Reading the interface of a minibinder for a META domain protein

An isoleucine sits on a strand among polar neighbours in our target, the META domain-containing protein from Wielerella bovis. An 84-residue minibinder is modelled against this surface. All structures and outcomes here are computed predictions, plausible but untested by experiment.

Target sequence: MKFLPLLCAALLCACTTSIPNQQNTIVNQQNAPSLPLAGKWQLAAFTGFSTQQIQQAQAYMDLSKMPDAHANMGCNQLIFQAKIIDATQIQFDNIASTLMACDEEMKLEQTFSQASHQGAWTYSLQNNRLILRHEMGVEMQFTP

Starting binder: QRPRVGDEEKPLRDDGRRVRAYFYDADPNLDDGDVTDNSELLAIVEIINPDGTVERRTEFLMTSPDAADNILNFFADDDDDDDD

In silico complex, binder last:
Amino acid sequence: MKFLPLLCAALLCACTTSIPNQQNTIVNQQNAPSLPLAGKWQLAAFTGFSTQQIQQAQAYMDLSKMPDAHANMGCNQLIFQAKIIDATQIQFDNIASTLMACDEEMKLEQTFSQASHQGAWTYSLQNNRLILRHEMGVEMQFTP
Amino acid sequence: QRPRVGDEEKPLRDDGRRVRAYFYDADPNLDDGDVTDNSELLAIVEIINPDGTVERRTEFLMTSPDAADNILNFFADDDDDDDD
């Protein structure tokens, strides 16, 4: 009767007790990509746009207070939610925008918003760059 | 005139100002008849002085009713960041 319990507890139960809250370790492995995403990111490349268009737009995305996020890509102020879906995907939801009418300067925000409406982006961090890719063939790259 | 579909308000710091948003259907001809929860809304956002007068007004187009809190938080948090 008693020997049944000693199997489990065992002192060393040791093991079990020593590990049950290693969620830090697991969380670190799963959260590592999301922690580096926090910050204000400057747009450096965007499929379909020249480097000069991007520099003139002074485009940024602010992920400092995720899930709350905002961006300006040369025309309107964008306000949205940025949500990590899994280790490789980020979703931009509930985009709200001011109502300025710009010609070419609106095309950056329009492309971003259209792609985001159609689904999540695949994200990665490489060489201190945030890279966002969408299945529609759109890529954005940001620097800190 | 567009019908108002809602409003929200929250304090702007401890200085007695408030941020208030009114929400309107962006296209009342279409939104009630045929649309899902992704209906577009117009948000009119006002910063209200303690005496009730409007200090500032801004307009946003929202792609979802769920953007309301994001807009209010943007204004409330943005004043925090001016503290250089």
């Amino acid at each position: 009767m008693k020997f049944l319990p000693l199997l489990c507890a065992a002192l060393l139960c040791a093991c079990t007790t020593s590990i049950p809250n290693q969620q830090n370790t697991i969380v670190n492995q799963q959260n590592a990509p999301s922690l580096p995403l926090a910050g204000k990111w400057q747009l450096a490349a965007f499929t379909g746009f020249s480097t000069q268009q991007i520099q003139q737009a002074q485009a940024y995305m602010d992920l400092s207070k995720m899930p709350d996020a905002h961006a300006n890509m040369g025309c309107n102020q964008l306000i949205f939610q940025a949500k990590i879906i899994d280790a490789t995907q980020i979703q931009f939801d509930n985009i709200a925008s001011t109502l300025m009418a710009c010609d070419e300067e609106m095309k950056l925000e329009q492309t971003f918003s259209q792609a985001s409406h159609q689904g999540a982006w695949t994200y990665s961090l490489q060489n201190n760059r945030l890279i966002l890719r969408h299945e529609m063939g759109v890529e954005m790259q940001f620097t800190p | 005139q567009r019908p108002r579909v809602g409003d929200e308000e929250k304090p702007l710091r401890d200085d007695g100002r408030r941020v208030r948003a009114y929400f309107y259907d962006a296209d009342p001809n279409l939104d009630d008849g045929d649309v899902t929860d992704n209906s577009e809304l117009l948000a009119i956002v006002e910063i209200i002085n303690p005496d009730g007068t409007v200090e500032r007004r801004t307009e946003f187009l929202m792609t979802s009713p769920d953007a309301a809190d994001n807009i209010l938080n943007f204004f409330a948090d943005d004043d925090d960041d001016d503290d250089d």

The binder's fourth strand and following loop run along target residues N94 to L99, while its first helix lies over that isoleucine, I79. Each candidate mutates the parent sequence, the best binder so far. Mutated residues are always the binder's, and the partners they touch are the target's.

We begin with S64A and F74M. Loop residue S64 hydrogen-bonds to N94, and helix residue F74 rests against H70, Q77 and I79. Would this candidate bind less well than the parent sequence?

Prediction: Yes, far less well. The model cannot place it reliably. Losing the hydroxyl, the aromatic ring or both could be responsible.

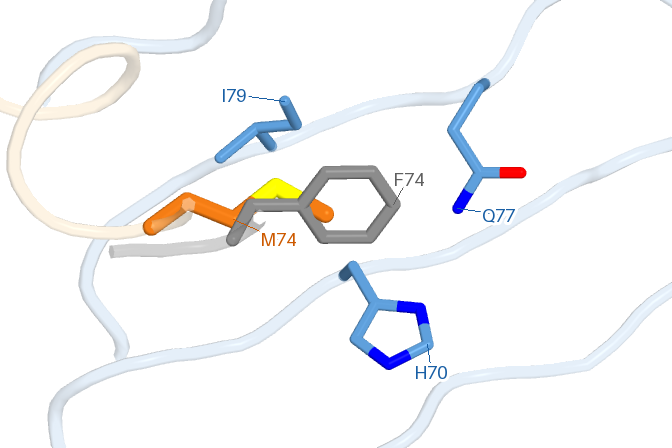
F74M beside target H70, Q77 and I79, with the old side chain gray, the new one orange and target residues blue. Each close-up shows one of several predicted models, with close polar atoms joined by dashes; the text counts only contacts that most of the models share.

Consider E59H, L61T, N73Y and D81W. On the strand, E59 grazes S97 to L99, while L61 pairs its backbone with S97 and leans on L99. Helix residue N73 brushes D68, and tail residue D81 has no lasting partner. Do these mutations compromise recognition?

Prediction: Yes, recognition suffers. H59 meets L99 and T61 keeps the old contacts, but neither new aromatic, Y73 or W81, settles on the target. Binder T63 loses a hydrogen bond to I95, and binder D80 reaches target H70 but nears the like-charged target D62. These side effects may explain the decline.

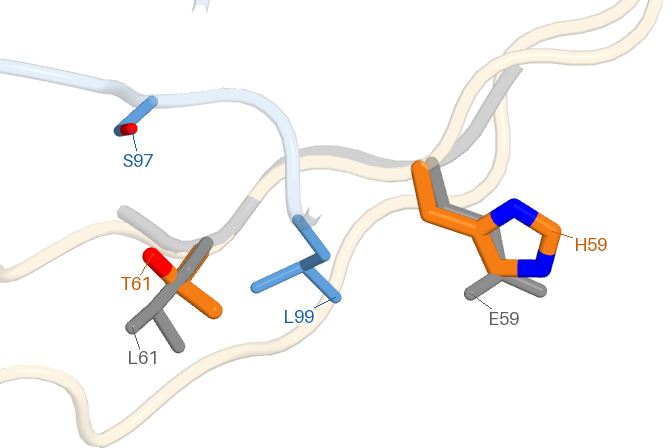
L61T and E59H with target S97 and L99.

Helix residue N70 lies against Q81 and hydrogen-bonds to it. If we swap in N70G, does the binder hold on any differently?

Prediction: Yes, it holds on better, and N70G enters the parent sequence. Glycine only skims D68, I79 and Q81, but binder N73 now hydrogen-bonds to target D68. Removing the side chain probably lets the helix settle more comfortably.

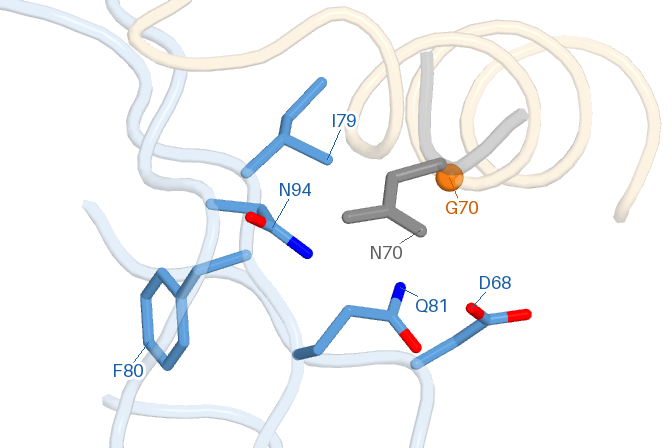
N70G with target D68, I79, F80, Q81 and N94.

Take L61P, T63H, I71W and N73H. L61 pairs with S97 and touches L99, and loop residue T63 bonds to the I95 backbone and touches H117. In the helix, I71 covers I79 and A96, and N73 bonds to D68. Might these mutations loosen the hold?

Prediction: Yes, severely. No dependable bound arrangement emerges. Proline lacks the backbone NH used in strand pairing, and tryptophan may crowd the helix, though no single mutation can be blamed.

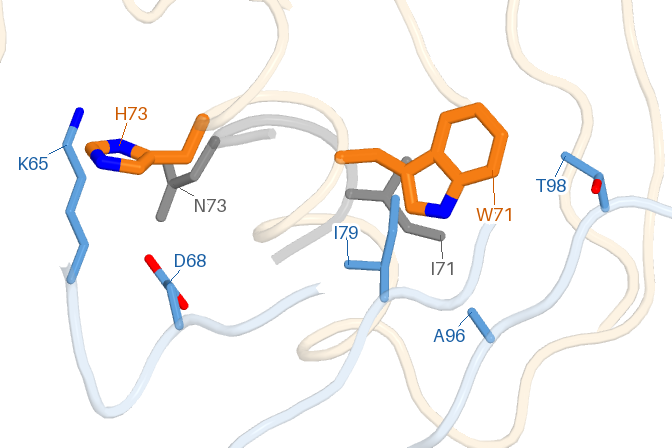
I71W and N73H, overlaid on the parent's pose, with target K65, D68, I79, A96 and T98.

G70A and I71T alter neighbours in the helix, where G70 skims D68, I79 and Q81, and I71 covers I79 and A96. Would this pair bind less well?

Prediction: Yes, much less well. The binder shifts, and T71 hardly reaches I79 or A96. Binder T63 gains contact with I95 and binder D77 forms a salt bridge with K65, without making up the loss. A thinner hydrophobic contact at 71 and an added methyl at 70 are both plausible causes.

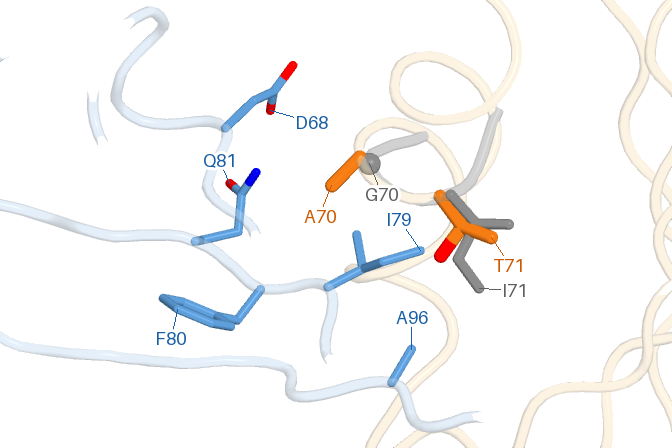
G70A and I71T with target D68, I79, F80, Q81 and A96.

The ring of F74 spans H70, Q77 and I79. Does F74L alone compromise recognition?

Prediction: Yes, badly. Leucine still touches H70 and I79 but misses Q77. Being hydrophobic is apparently not enough here, and the patch seems to suit phenylalanine's broad, flat ring.

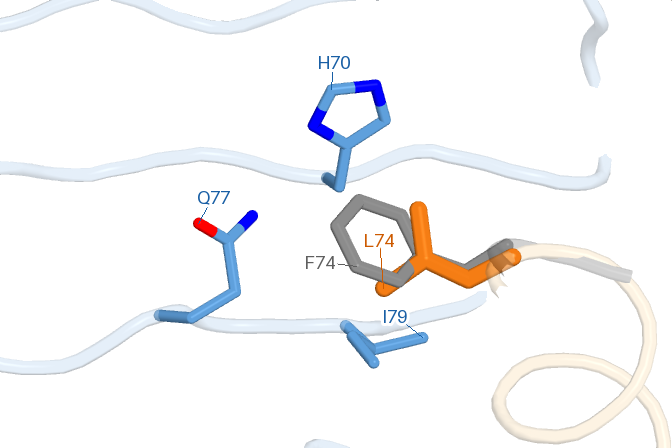
F74L with target H70, Q77 and I79.

Strand residue E59 grazes S97 to L99, and helix residue D66 grazes N94. With E59D and D66A, does the binder hold on any differently?

Prediction: Yes, it holds on better, and both mutations are carried forward. The new residues remain marginal, and binder L61 even loses its contact with L99, so the contacts do not explain the gain. Alanine may help by favoring the helix.

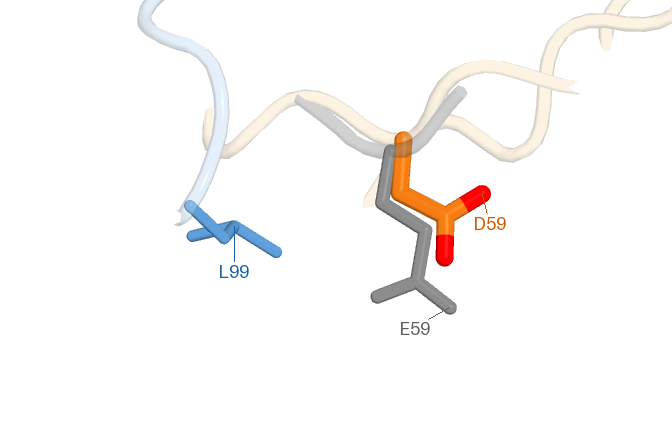
E59D beside target L99.

Now try L61K, M62L, D79N and D82Y. On the strand, L61 pairs with S97 and M62 touches A96, while the tail aspartates have no steady partners. Is the hold reduced?

Prediction: Yes, it weakens. K61 keeps the pairing and reaches L99, L62 still touches A96, and the mutated tail residues stay free. Binder D77 bridges to K65, but binder T63 loses its hydrogen bonding to I95, which may be the greater cost.

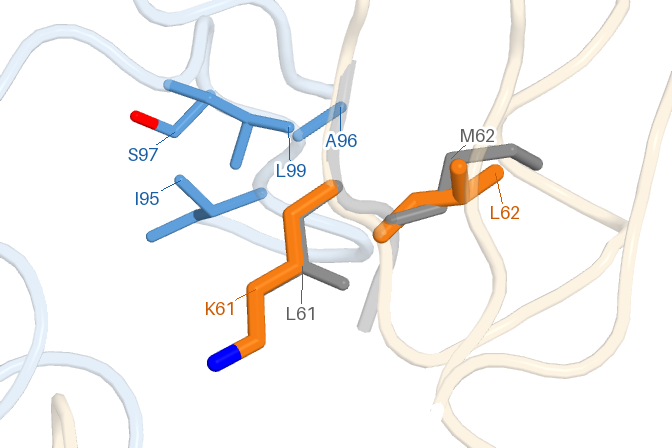
L61K and M62L with target I95, A96, S97 and L99.

Another candidate combines N29S, N49R, F60V and S64N. N29 and N49 sit in loops with no lasting target contact. Strand residue F60 lies over I79 and A96 to T98, and S64 now only brushes N94. Would this candidate bind less well?

Prediction: No, it would bind better, and all four mutations join the parent sequence. N64 hydrogen-bonds to N94 and nestles against it, V60 touches just A96 and S97, and S29 and R49 remain unengaged. Elsewhere, binder L61, T63 and D77 gain contacts with L99, I95 and K65 respectively, while binder M62 leaves A96 and I71 leaves I79. The longer amide at 64 and a strand-friendly valine may both help, but neither is tested alone.

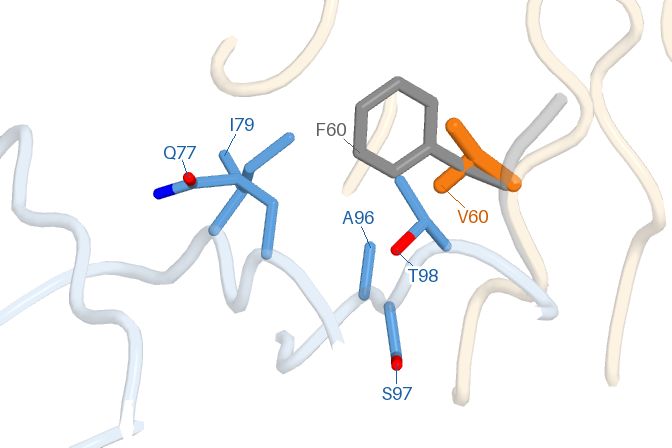
F60V with target Q77, I79, A96, S97 and T98.

G70 still only skims D68, I79 and Q81. Does G70L compromise recognition?

Prediction: Yes, recognition declines. Leucine presses on D68, F80 and Q81, and binder D59 gains backbone pairing with L99. However, binder N73 loses its bond to D68 and V60 leaves S97. The added bulk probably props the helix out of its preferred position.

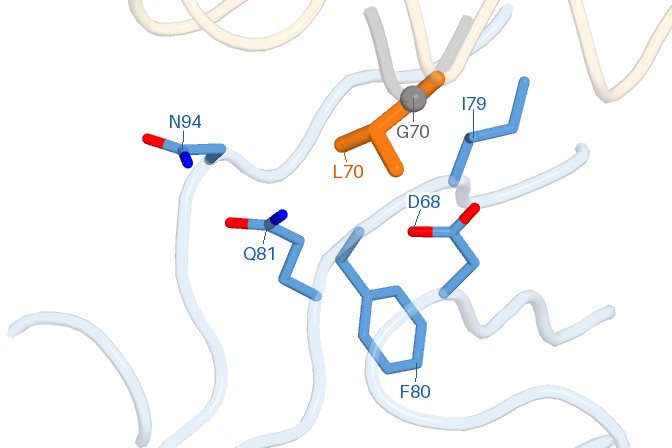
G70L with target D68, I79, F80, Q81 and N94.

D59Y and L61F both lie on the strand, where D59 grazes S97 to L99 and L61 pairs with S97 and touches L99. Does the binder hold on any differently?

Prediction: Yes, it holds on far worse, with no trustworthy placement. Two large rings may crowd the paired strands, although there are no contacts to confirm this.

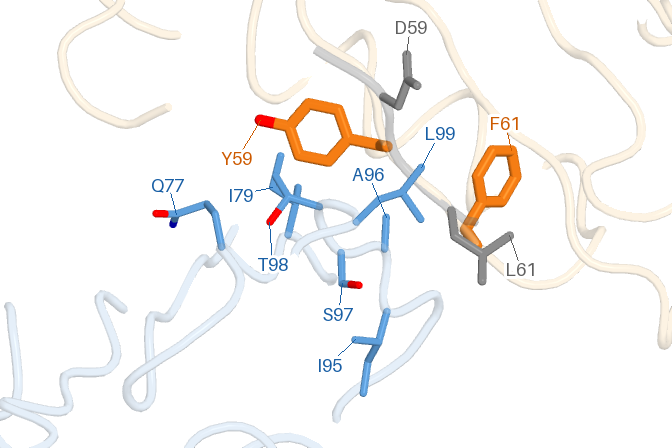
L61F and D59Y with target Q77, I79 and I95 to L99.

In the helix, F74 spans H70, Q77 and I79, and F75 also touches I79. Might F74A and F75L reduce the hold?

Prediction: Yes, greatly. A74 reaches only I79 and L75 has no steady partner. The links from binder N73 to D68 and binder D77 to K65 also vanish, suggesting that the rings help seat this stretch of helix.

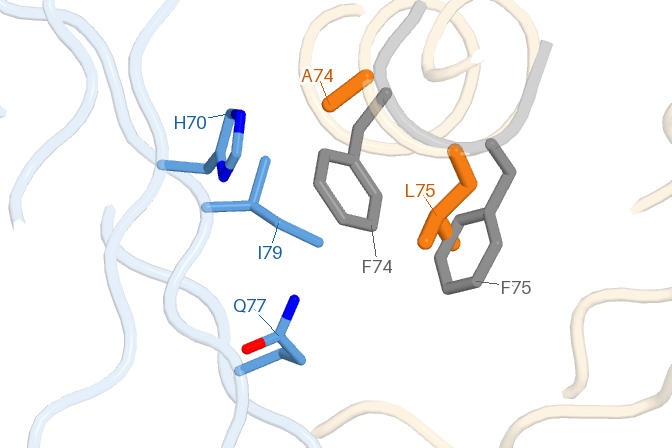
F74A and F75L with target H70, Q77 and I79.

Consider L61F, A66V, A67K and D84E. L61 meets S97 and L99, helix residue A66 brushes N94, A67 sits against N94, and terminal D84 grazes K40. Would this candidate bind less well?

Prediction: Yes, far less well. F61 keeps the strand contacts, V66 touches N94 and binder M62 regains A96, but K67 and E84 find no partner. Binder T63 loosens from I95 and N64 loses its bond to N94. Larger residues at the start of the helix may unsettle the adjoining loop.

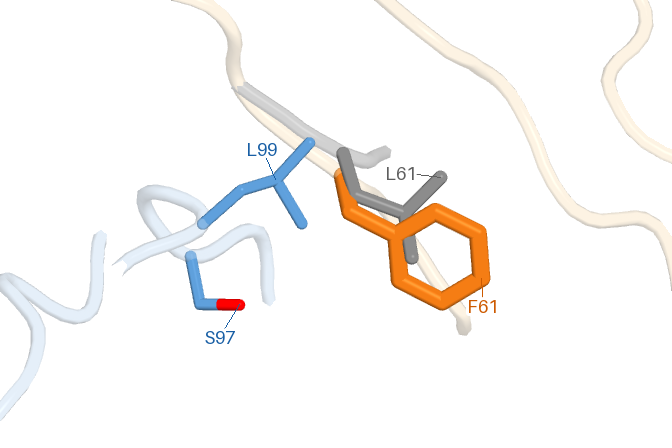
L61F with target S97 and L99.

N64 hydrogen-bonds to N94, and G70 skims D68, I79 and Q81. Do N64L and G70Y compromise recognition?

Prediction: Yes, severely. The model finds no convincing complex. Leucine cannot replace the amide's hydrogen bond, and tyrosine adds bulk where leucine already fared poorly, so both may contribute.

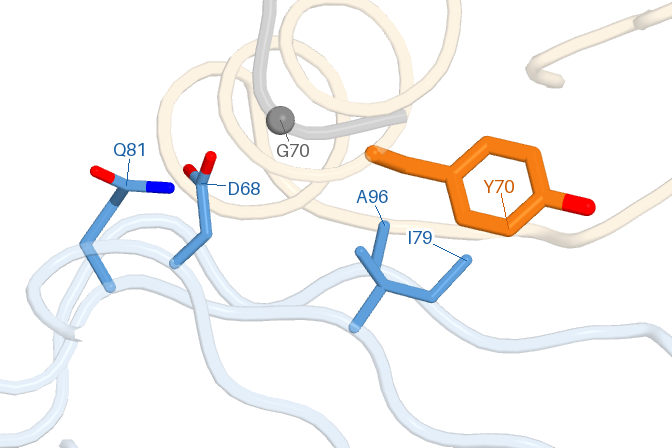
G70Y, overlaid on the parent's pose, with target D68, I79, Q81 and A96.

D59 grazes S97 to L99, while T63 lies against I95 and hydrogen-bonds to its backbone. If we swap in D59L and T63N, does the hold change?

Prediction: Yes, the binder loses some hold. L59 contacts S97 and T98, but N63 disengages. The binder slides so that V60 replaces L61 in pairing with S97. T63 may help keep the strands in register, though L59 could also drive the slip.

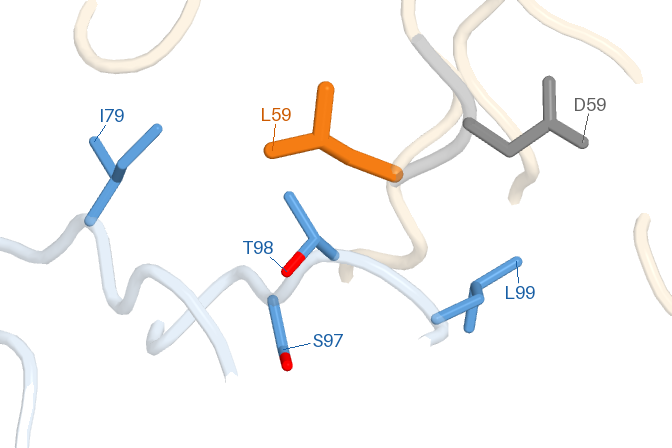
D59L with target I79, S97, T98 and L99.

A66S, A67S, N73Q and F74Y all fall in the helix. A66 brushes N94, A67 sits against it, N73 bonds to D68, and F74 spans H70, Q77 and I79. Is the hold reduced?

Prediction: Yes, sharply. Y74 keeps the ring's contacts and adds a hydrogen bond to Q77, and binder I71 regains I79. Yet the serines only brush N94, Q73 loses the bond to D68, and binder T63 no longer rests on I95. Serine also favors helices less than alanine, so tyrosine need not be the cause.

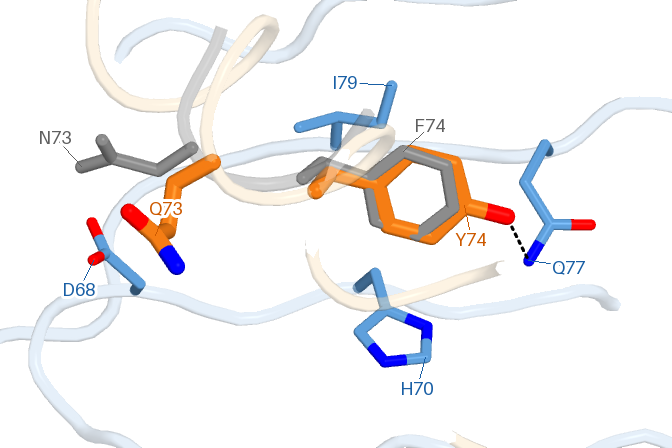
F74Y and N73Q with target D68, H70, Q77 and I79.

The best design carries N29S, N49R, E59D, F60V, S64N, D66A and N70G. Its interface is modelled with confidence, and it is predicted to bind far better than the starting binder.

Final binder: QRPRVGDEEKPLRDDGRRVRAYFYDADPSLDDGDVTDNSELLAIVEIIRPDGTVERRTDVLMTNPAAADGILNFFADDDDDDDD

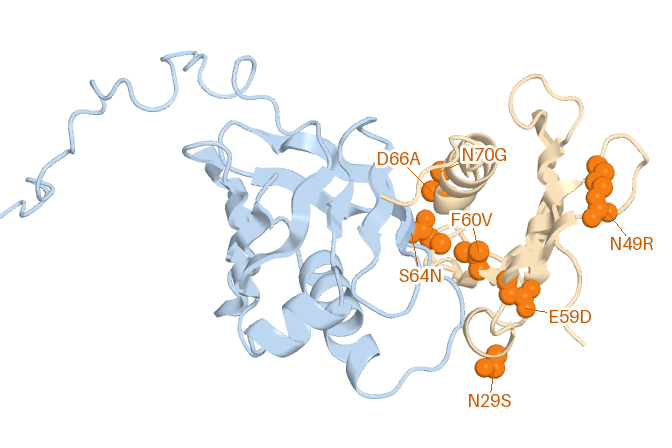
The final complex, with the target pale blue, the binder pale orange and side chains that differ from the start as orange spheres.

So what does this target want? The predictions favor a binder strand paired with target N94 to L99. Binder V60 covers A96 and S97, L61 pairs with S97 and touches L99, T63 bonds to the I95 backbone, and N64 offers an amide to N94.

On the binder's helix, they favor small A67 against target N94, glycine at 70 and hydrophobic I71 over A96. Phenylalanine at 74 covers target H70, Q77 and I79, with F75 alongside. At the edge, binder N73 hydrogen-bonds to D68 and acidic D77 pairs with K65.

The clearest things to avoid, each tested alone, are a bulky side chain at 70 and trading the ring at 74 for leucine. Combined mutations also warn against proline or large rings at 61, lysine at 67, and changes that detach T63 from target I95 or N73 from target D68. Extra contacts do not pay in these predictions when they come at the expense of that fit.